Swaps in a minibinder against an Oxalobacteraceae GAF domain-containing protein

The surface covered by this binder, on a GAF domain-containing protein from Oxalobacteraceae, consisted of a long helical face and the strands and loops beside it, with hydrophobic patches set among charged side chains. The binder was a 92-residue minibinder that laid two helices across it. All structures and effects described here were predicted by computation and judged at the interface, and none was measured.

Target sequence: MNQNLMLSQSLYEMRPEEASILSSAIAARVPFSMFSVLAVDWEKHLVRRMFSTDVVNYPVGGEKKLMDTDWAAHAIGRGEVFFASTQQSMAAAFADYSLLSSLGLKFAMNVPIRQNGKTCITLNLLREMEEFTPYDGCEVLRVFGQWFSKLNSNQNQTT

Starting binder: MKLSKEEEKEIKQRIFNIFNHRMHELEEIKFTIESLIQLFEKLKESSEESGSGDAEEYQEIIDMLEIELEIVEYMLDMISEIIRILFKGKEE

Backbone model:
Amino acid sequence: MNQNLMLSQSLYEMRPEEASILSSAIAARVPFSMFSVLAVDWEKHLVRRMFSTDVVNYPVGGEKKLMDTDWAAHAIGRGEVFFASTQQSMAAAFADYSLLSSLGLKFAMNVPIRQNGKTCITLNLLREMEEFTPYDGCEVLRVFGQWFSKLNSNQNQTT
Amino acid sequence: MKLSKEEEKEIKQRIFNIFNHRMHELEEIKFTIESLIQLFEKLKESSEESGSGDAEEYQEIIDMLEIELEIVEYMLDMISEIIRILFKGKEE
């Protein structure tokens, strides 16, 4: 069985309840005001929103083309945690910055999750009051790993 | 050693990027080990049902993989601690 296919399909088939558990587990370690999950579709060269804590402003299923931007180069291309902590960097990174600004969201961190050297999803945190740190990035990745291990354990009882 | 504060910040950022990349590799290895454990558990269960006599050998492999998993978890925890020290104790 292709292990890359199984991981990607698990994340694409993630239930809203499972994503909500991940959101809560991350919030317990790294406070945020808004959290979302984007999946990378490498065949169509786009990203698709799979989960959002603000479905009114950021509905699930939203798509946009994968662009050669600084954000995409860092998180998607190189698998590096991306940080934005100034008005200029936020505006440069997010085409919808005017909406983010109206919601008071000033700081962003995007944590890529990779398989076989390619980013398959990003975990995206935004908040109002403090910069995210590199340690916050480590914490998000560790929480994700723990969440995914539990998800696989529950599902693999039948497979 | 005469490093500016900007040079120190750049070196710390490079260290973080290297360790972050390593954490991603280790998380992927962890998922592989967990998947293998589940597959060997299925083989063990099948062996017990059929009476083939291989269940003990499958359990030995599972035990070995569980140890490997603990090592990977330890490595992840060490990287997290290094990054915590590097960035939590820094001066402005």

At the start, the binder's first helix ran from Phe16, on the target's Val81, Phe83 and Pro134, past target Leu141 and Phe148, to Gln38 on target Asn156. Its second helix covered target Pro134, Tyr135 and Cys138, and offered Glu73 and Asp77 as salt-bridge partners to target Arg142. Every swap below was in the binder, and each mutant was built on and compared with the best design so far.

1. Introducing Asn20→Leu, Phe31→Ile and Leu76→Glu greatly decreased the predicted affinity. Originally, Asn20 had grazed the target around Gly79 and Val81, while Phe31 had rested on target Phe148 and Leu76 on target Arg142. The mutant could not be placed reliably, so there were no new contacts to read. Losing aromatic and aliphatic packing was a plausible cause, but the swaps could not be separated. The starting design stayed.

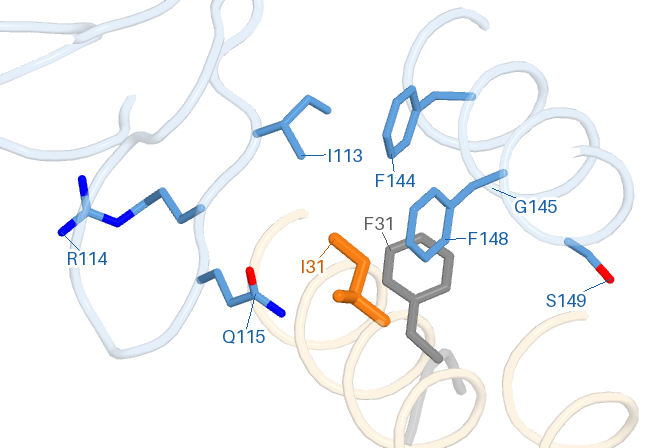
Phe31→Ile near target Phe144, Gly145 and Phe148, with the old side chain gray, the new one orange and target residues blue. The close-ups each come from a single predicted structure, whose polar contacts are dashed; some don't hold up in repeat predictions, and the text doesn't count them.

2. With Glu27→Leu, binding was predicted to be far better. In the first helix, Glu27 had lain against target Leu141 and formed a salt bridge with Arg142. Leucine gave up that bridge and only brushed target Leu141 and Gly145, while binder Asn20 gained a hydrogen bond to the backbone of target Gly79. Such light contact hardly explained the size of the gain; perhaps burying a carboxylate beside a hydrophobic residue had cost more than the bridge repaid. This became the best design so far.

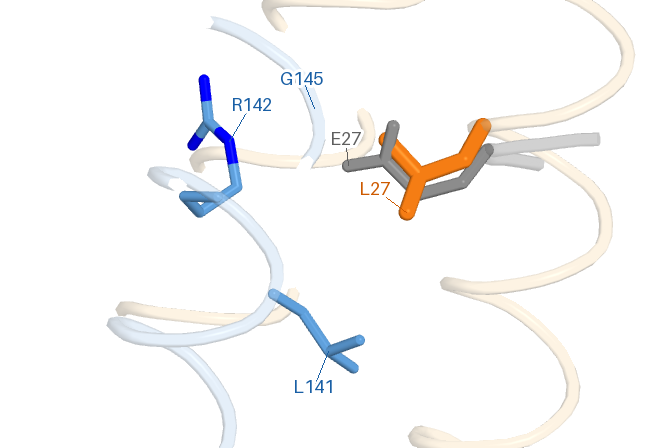
Glu27→Leu beside target Leu141, Arg142 and Gly145.

3. Applied to this binder, Ser80→Val was predicted to be about neutral. The small serine in the second helix had scarcely reached the target, whereas valine packed against its Tyr135 and Arg142. However, binder Met23, Glu73 and Leu76 lost their contacts with that arginine, so the new packing seemed to replace existing interactions. Serine was kept.

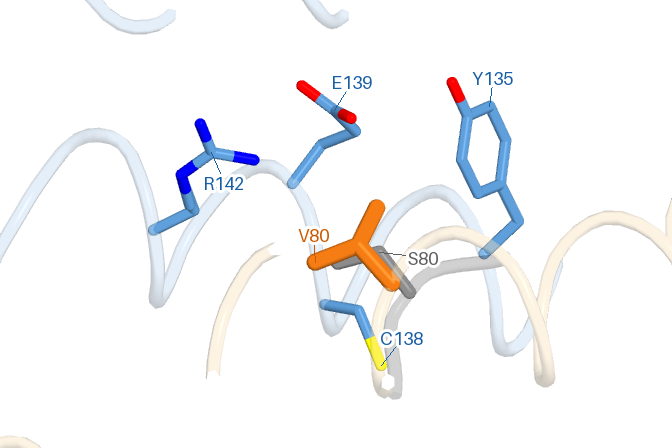
Ser80→Val facing target Tyr135, Cys138 and Arg142.

4. The Asn17→Phe mutant's predicted affinity was roughly maintained. Both side chains leaned on target Glu80, so the ring found no new partner. Meanwhile, binder Asn20 lost its hydrogen bond to target Gly79, and binder His24 came off target Arg114. The swap was not adopted here.

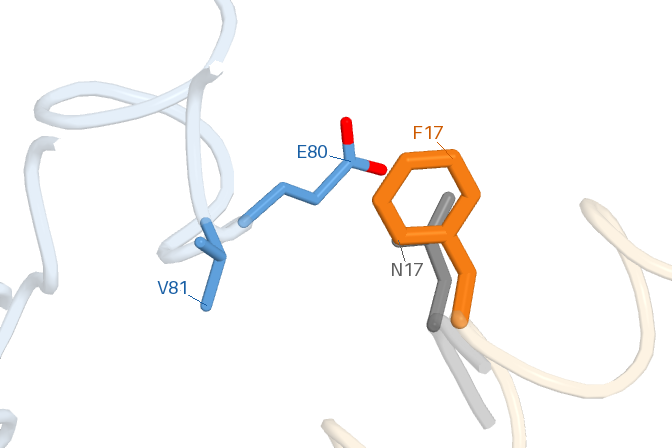
Asn17→Phe next to target Glu80 and Val81.

5. What happened with Glu28→Gln, Lys30→Leu and Arg84→Trp was that modelled binding went down sharply. Residue 28 traded a hydrogen bond to the backbone of target Asn116 for one to that of Arg114. Leu30 packed on target Gly145 and Phe148, where lysine had made little contact, and Trp84 sat on target Tyr135 as arginine had. But the whole binder shifted, and its Phe16 left target Val81 and Phe83, which may have outweighed the local gains. None of these swaps was kept.

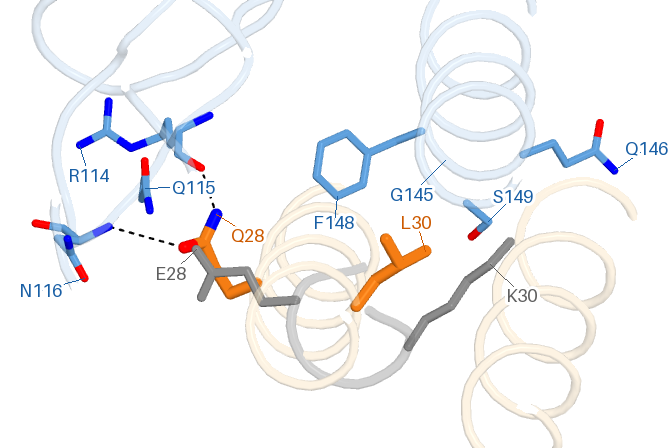
Glu28→Gln and Lys30→Leu with target Arg114, Asn116, Gly145 and Phe148.

6. His21→Phe, His24→Ser and Gln38→Pro made predicted binding little different. Phe21 reached target Arg78, where histidine had had no steady partner. His24 had hydrogen-bonded to the backbone of target Pro112 and touched Arg114 and Leu141; serine bonded to the Gly79 backbone instead and kept the Arg114 contact. Pro38 still touched target Asn156 but lacked glutamine's hydrogen bond. Gains and losses apparently balanced, and the best design so far stood.

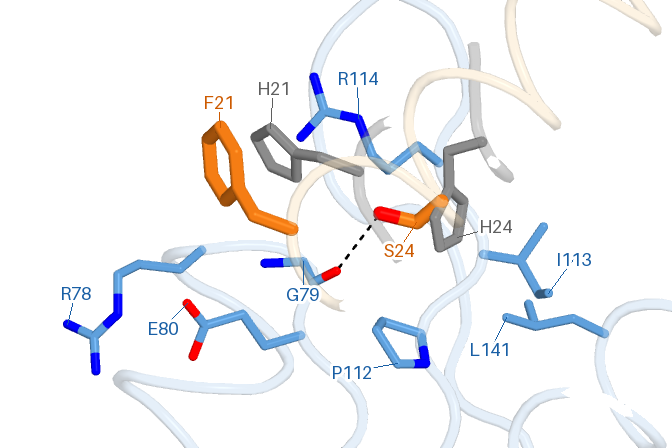
His24→Ser and His21→Phe among target Arg78, Gly79, Pro112 and Arg114.

7. Introducing His24→Ile, Lys42→Leu and Ser80→Val markedly decreased the computed affinity. Ile24 packed against target Pro112, Arg114 and Leu141 but could not make histidine's hydrogen bond, and residue 42 stayed clear of the target. Val80 met target Arg142, which again lost binder Glu73 and Leu76. Since Val80 alone had been neutral, suspicion fell on the β-branched Ile24, on Leu42 or on the combination. The mutant was dropped.

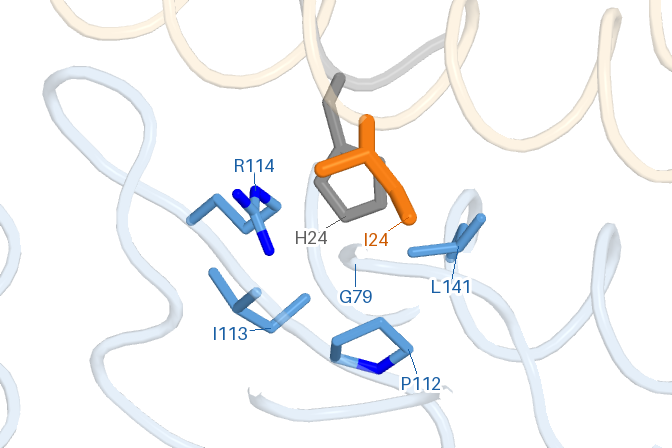
His24→Ile beside target Pro112, Arg114 and Leu141.

8. With Gln13→Met, His24→Leu and Lys44→Arg, binding was likely to be better. Gln13 had made no lasting contact, but methionine reached target Phe83 and Pro134, extending the hydrophobic cluster around binder Phe16. Leu24 gave up the hydrogen bond to target Pro112 while still packing on Arg114 and Leu141. Residue 44 remained outside the interface. Met13 offered the most obvious explanation, though it was never tested alone. All three swaps were carried forward.

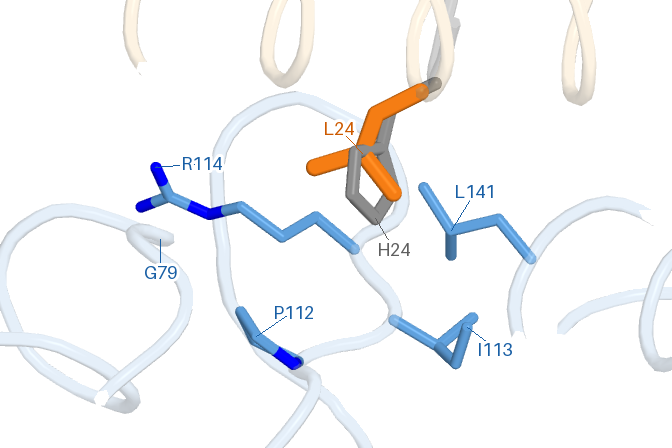
His24→Leu beside target Pro112, Arg114 and Leu141.

9. Applied to the updated binder, Ser80→Leu was predicted to be essentially neutral. Leucine lay against target Tyr135, Cys138 and Arg142, which serine had only skimmed, and binder Lys30 gained a hydrogen bond to target Ser149. As with valine, though, binder Met23 lost its contact with target Arg142. Filling this space seemed to bring no net benefit, so serine stayed.

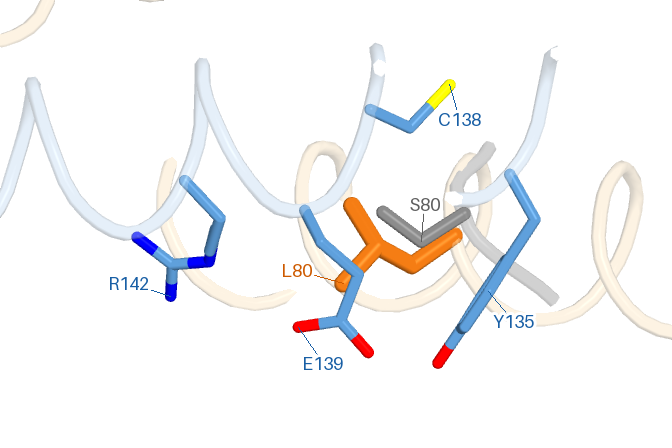
Ser80→Leu facing target Tyr135, Cys138 and Arg142.

10. The Ser35→Gly, Glu73→Ile and Arg84→Val mutant's predicted affinity fell steeply. Residue 35 went from grazing target Asn152 to grazing target Leu7, and Val84 still touched target Tyr135. Ile73 lost glutamate's salt bridge to target Arg142 and found nothing in its place. That bridge had vanished without a net penalty in mutant 3, so other effects, such as glycine loosening the first helix, may have contributed. The swaps were discarded.

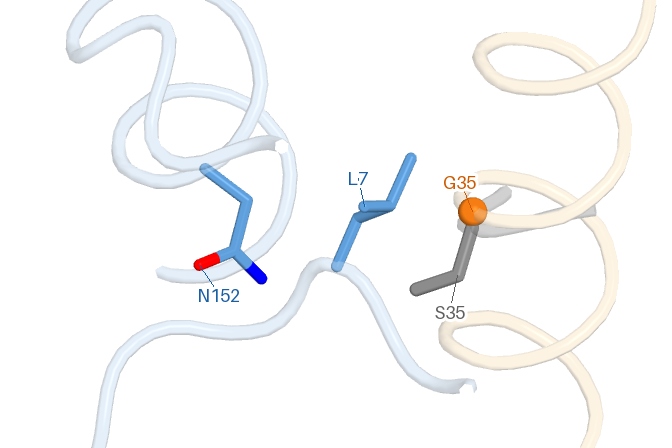
Ser35→Gly with target Leu7 and Asn152.

11. With Asn17→Phe, Asn20→Gln and Lys88→Leu, predicted binding went up. Asn20 had hydrogen-bonded to the backbone of target Gly79; the longer glutamine also bonded to that of Val81 and packed against Glu80 and Val81. Leu88, near the end of the second helix, settled on target Tyr135, which lysine had not engaged. Phe17 lay on target Glu80 as asparagine had. Its earlier neutral result pointed toward Gln20 or Leu88, without distinguishing them. This became the best design so far.

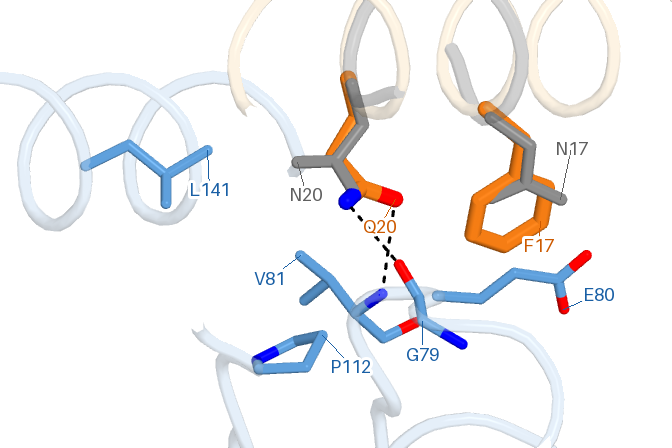
Asn20→Gln and Asn17→Phe along target Gly79, Glu80 and Val81.

12. Phe17→Ala, Leu27→Val and Glu28→Asp made modelled binding much weaker. Alanine no longer reached target Glu80, and Val27 touched target Phe144 in place of Leu141. Asp28 preserved glutamate's contacts with target Gln115 and Asn116. Elsewhere, binder Met13 left target Phe83, and binder Gln20 and His21 lost hydrogen bonds to the backbone of target Gly79 and Arg78, respectively. The shorter side chains may together have unseated the first helix, and none was kept.

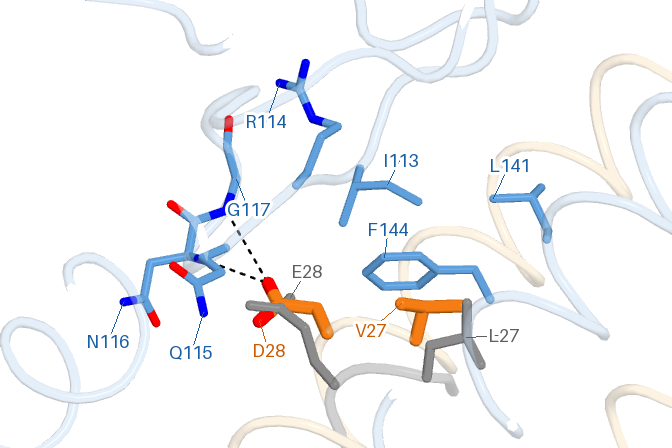
Glu28→Asp and Leu27→Val with target Gln115, Asn116, Leu141 and Phe144.

13. Introducing Leu27→Ile, Leu76→Lys and Ile83→Val greatly lowered the expected affinity. Like valine, Ile27 moved from target Leu141 to Phe144, also touching Gly145, and binder Phe31 lost its hold on those last two residues. Lys76 abandoned leucine's packing on target Arg142, plausibly through charge repulsion. Val83 retained isoleucine's contacts with target Pro134, Tyr135 and Cys138, making positions 27 and 76 the likelier causes. The best design so far was unchanged.

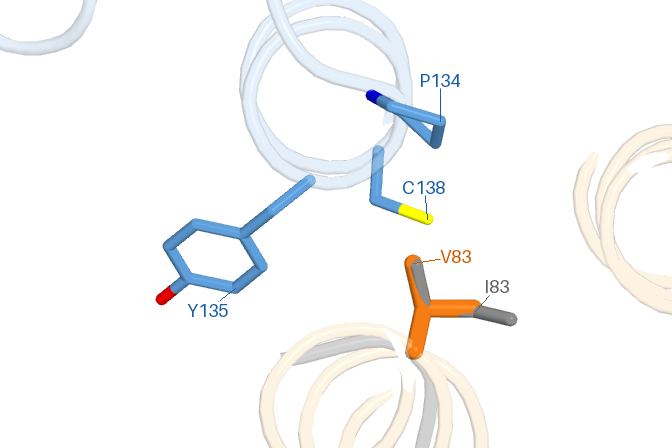
Ile83→Val against target Pro134, Tyr135 and Cys138.

14. With Leu24→Glu, binding was likely to be comparable. Glutamate kept leucine's packing on target Arg114 and added a salt bridge to it. However, binder His21 turned from target Arg78 and Glu80 toward Arg114, and binder Leu27 lost target Leu141. Position 24 thus seemed to accept either a hydrophobic or an acidic side chain. Leucine was retained.

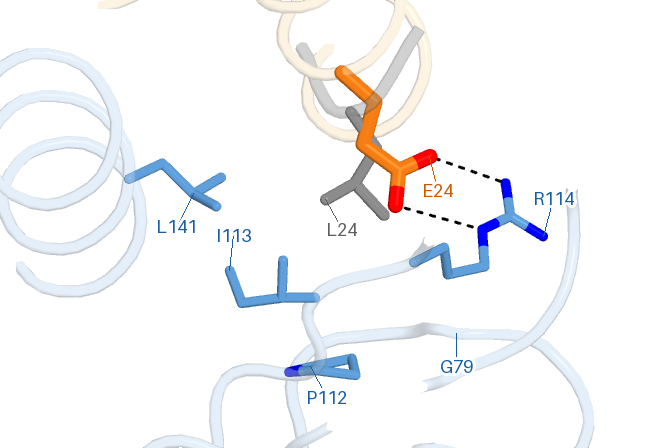
Leu24→Glu near target Arg114 and Leu141.

15. Together, Phe17→Tyr, His21→Asp and Leu88→Ile were predicted to be about neutral. Tyr17 stayed on target Glu80 and added a hydrogen bond to the Val81 backbone. Asp21 formed a salt bridge with target Arg114, giving up histidine's bonds to the backbone of Arg78 and Gly79. Ile88 kept target Tyr135 and also touched Thr133. This looked like an even exchange, and the swaps were not adopted.

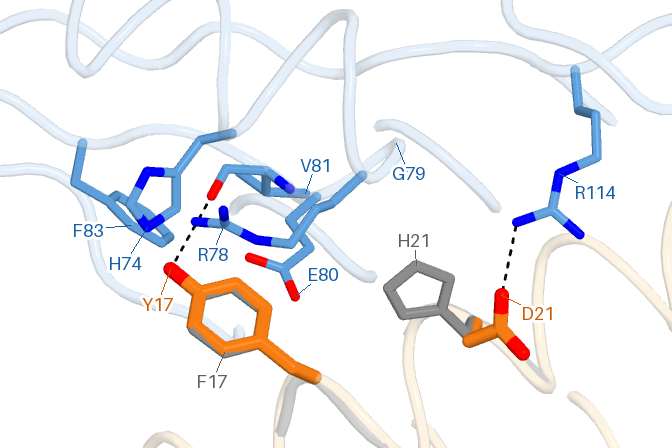
Phe17→Tyr and His21→Asp with target Arg78, Gly79, Glu80, Val81 and Arg114.

16. The Met23→Gln, Glu41→Ile and Phe87→Leu mutant's computed affinity decreased substantially. Met23 had packed on target Cys138, Leu141 and Arg142; glutamine lost the arginine and hydrogen-bonded to the Cys138 backbone. Leu87 stayed on target Pro134, and residue 41 made no steady contact either way. Binder Met13 and Phe16 both left target Phe83, and Phe16 also left Val81. A polar group at 23 or a smaller side chain at 87 could have disturbed this hydrophobic region. The mutant was set aside.

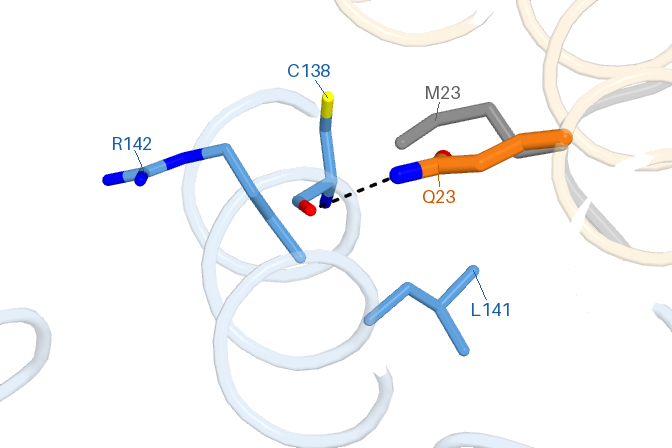
Met23→Gln against target Cys138, Leu141 and Arg142.

The overall best was mutant 11, with a confidently modelled interface and far better predicted binding than the start. It carried Gln13→Met, Asn17→Phe, Asn20→Gln, His24→Leu, Glu27→Leu, Lys44→Arg and Lys88→Leu.

Final binder: MKLSKEEEKEIKMRIFFIFQHRMLELLEIKFTIESLIQLFEKLRESSEESGSGDAEEYQEIIDMLEIELEIVEYMLDMISEIIRILFLGKEE

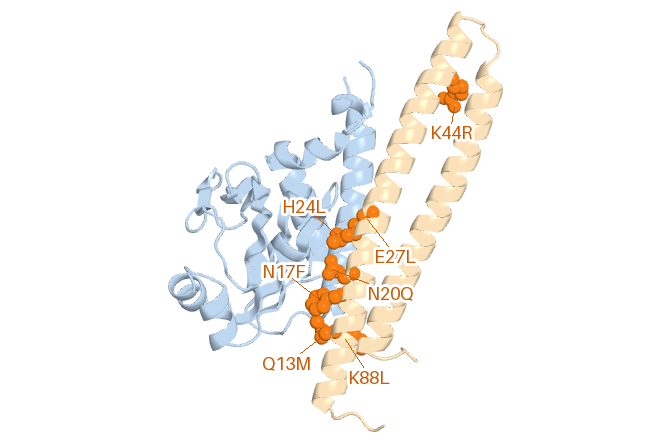
The final complex, with the target pale blue, the binder pale orange and side chains that differ from the start as orange spheres.

For this target, the predictions most clearly favored leucine over glutamate at binder position 27, beside target Leu141. They also favored designs with broad hydrophobic cover: binder Met13, Phe16 and Phe87 on the patch formed by target Val81, Phe83 and Pro134, Met23 and Ile83 around target Cys138, Phe31 on target Phe144 and Phe148, and Leu88 on target Tyr135. Polar groups fitted where they had partners, with binder Gln20 and His21 on the backbone of target residues 78 to 81, Glu28 on that of target Asn116, and Glu73 and Asp77 at target Arg142.

Extra bulk at binder position 80 and new salt bridges to target Arg114 brought no predicted gain. The changes to avoid, with the caution that each was seen only alongside other swaps, were β-branched residues at binder positions 24 and 27, either charge at 76, a polar residue at 23, loss of the acid at 73 and loss of the aromatic rings at 31 and 87.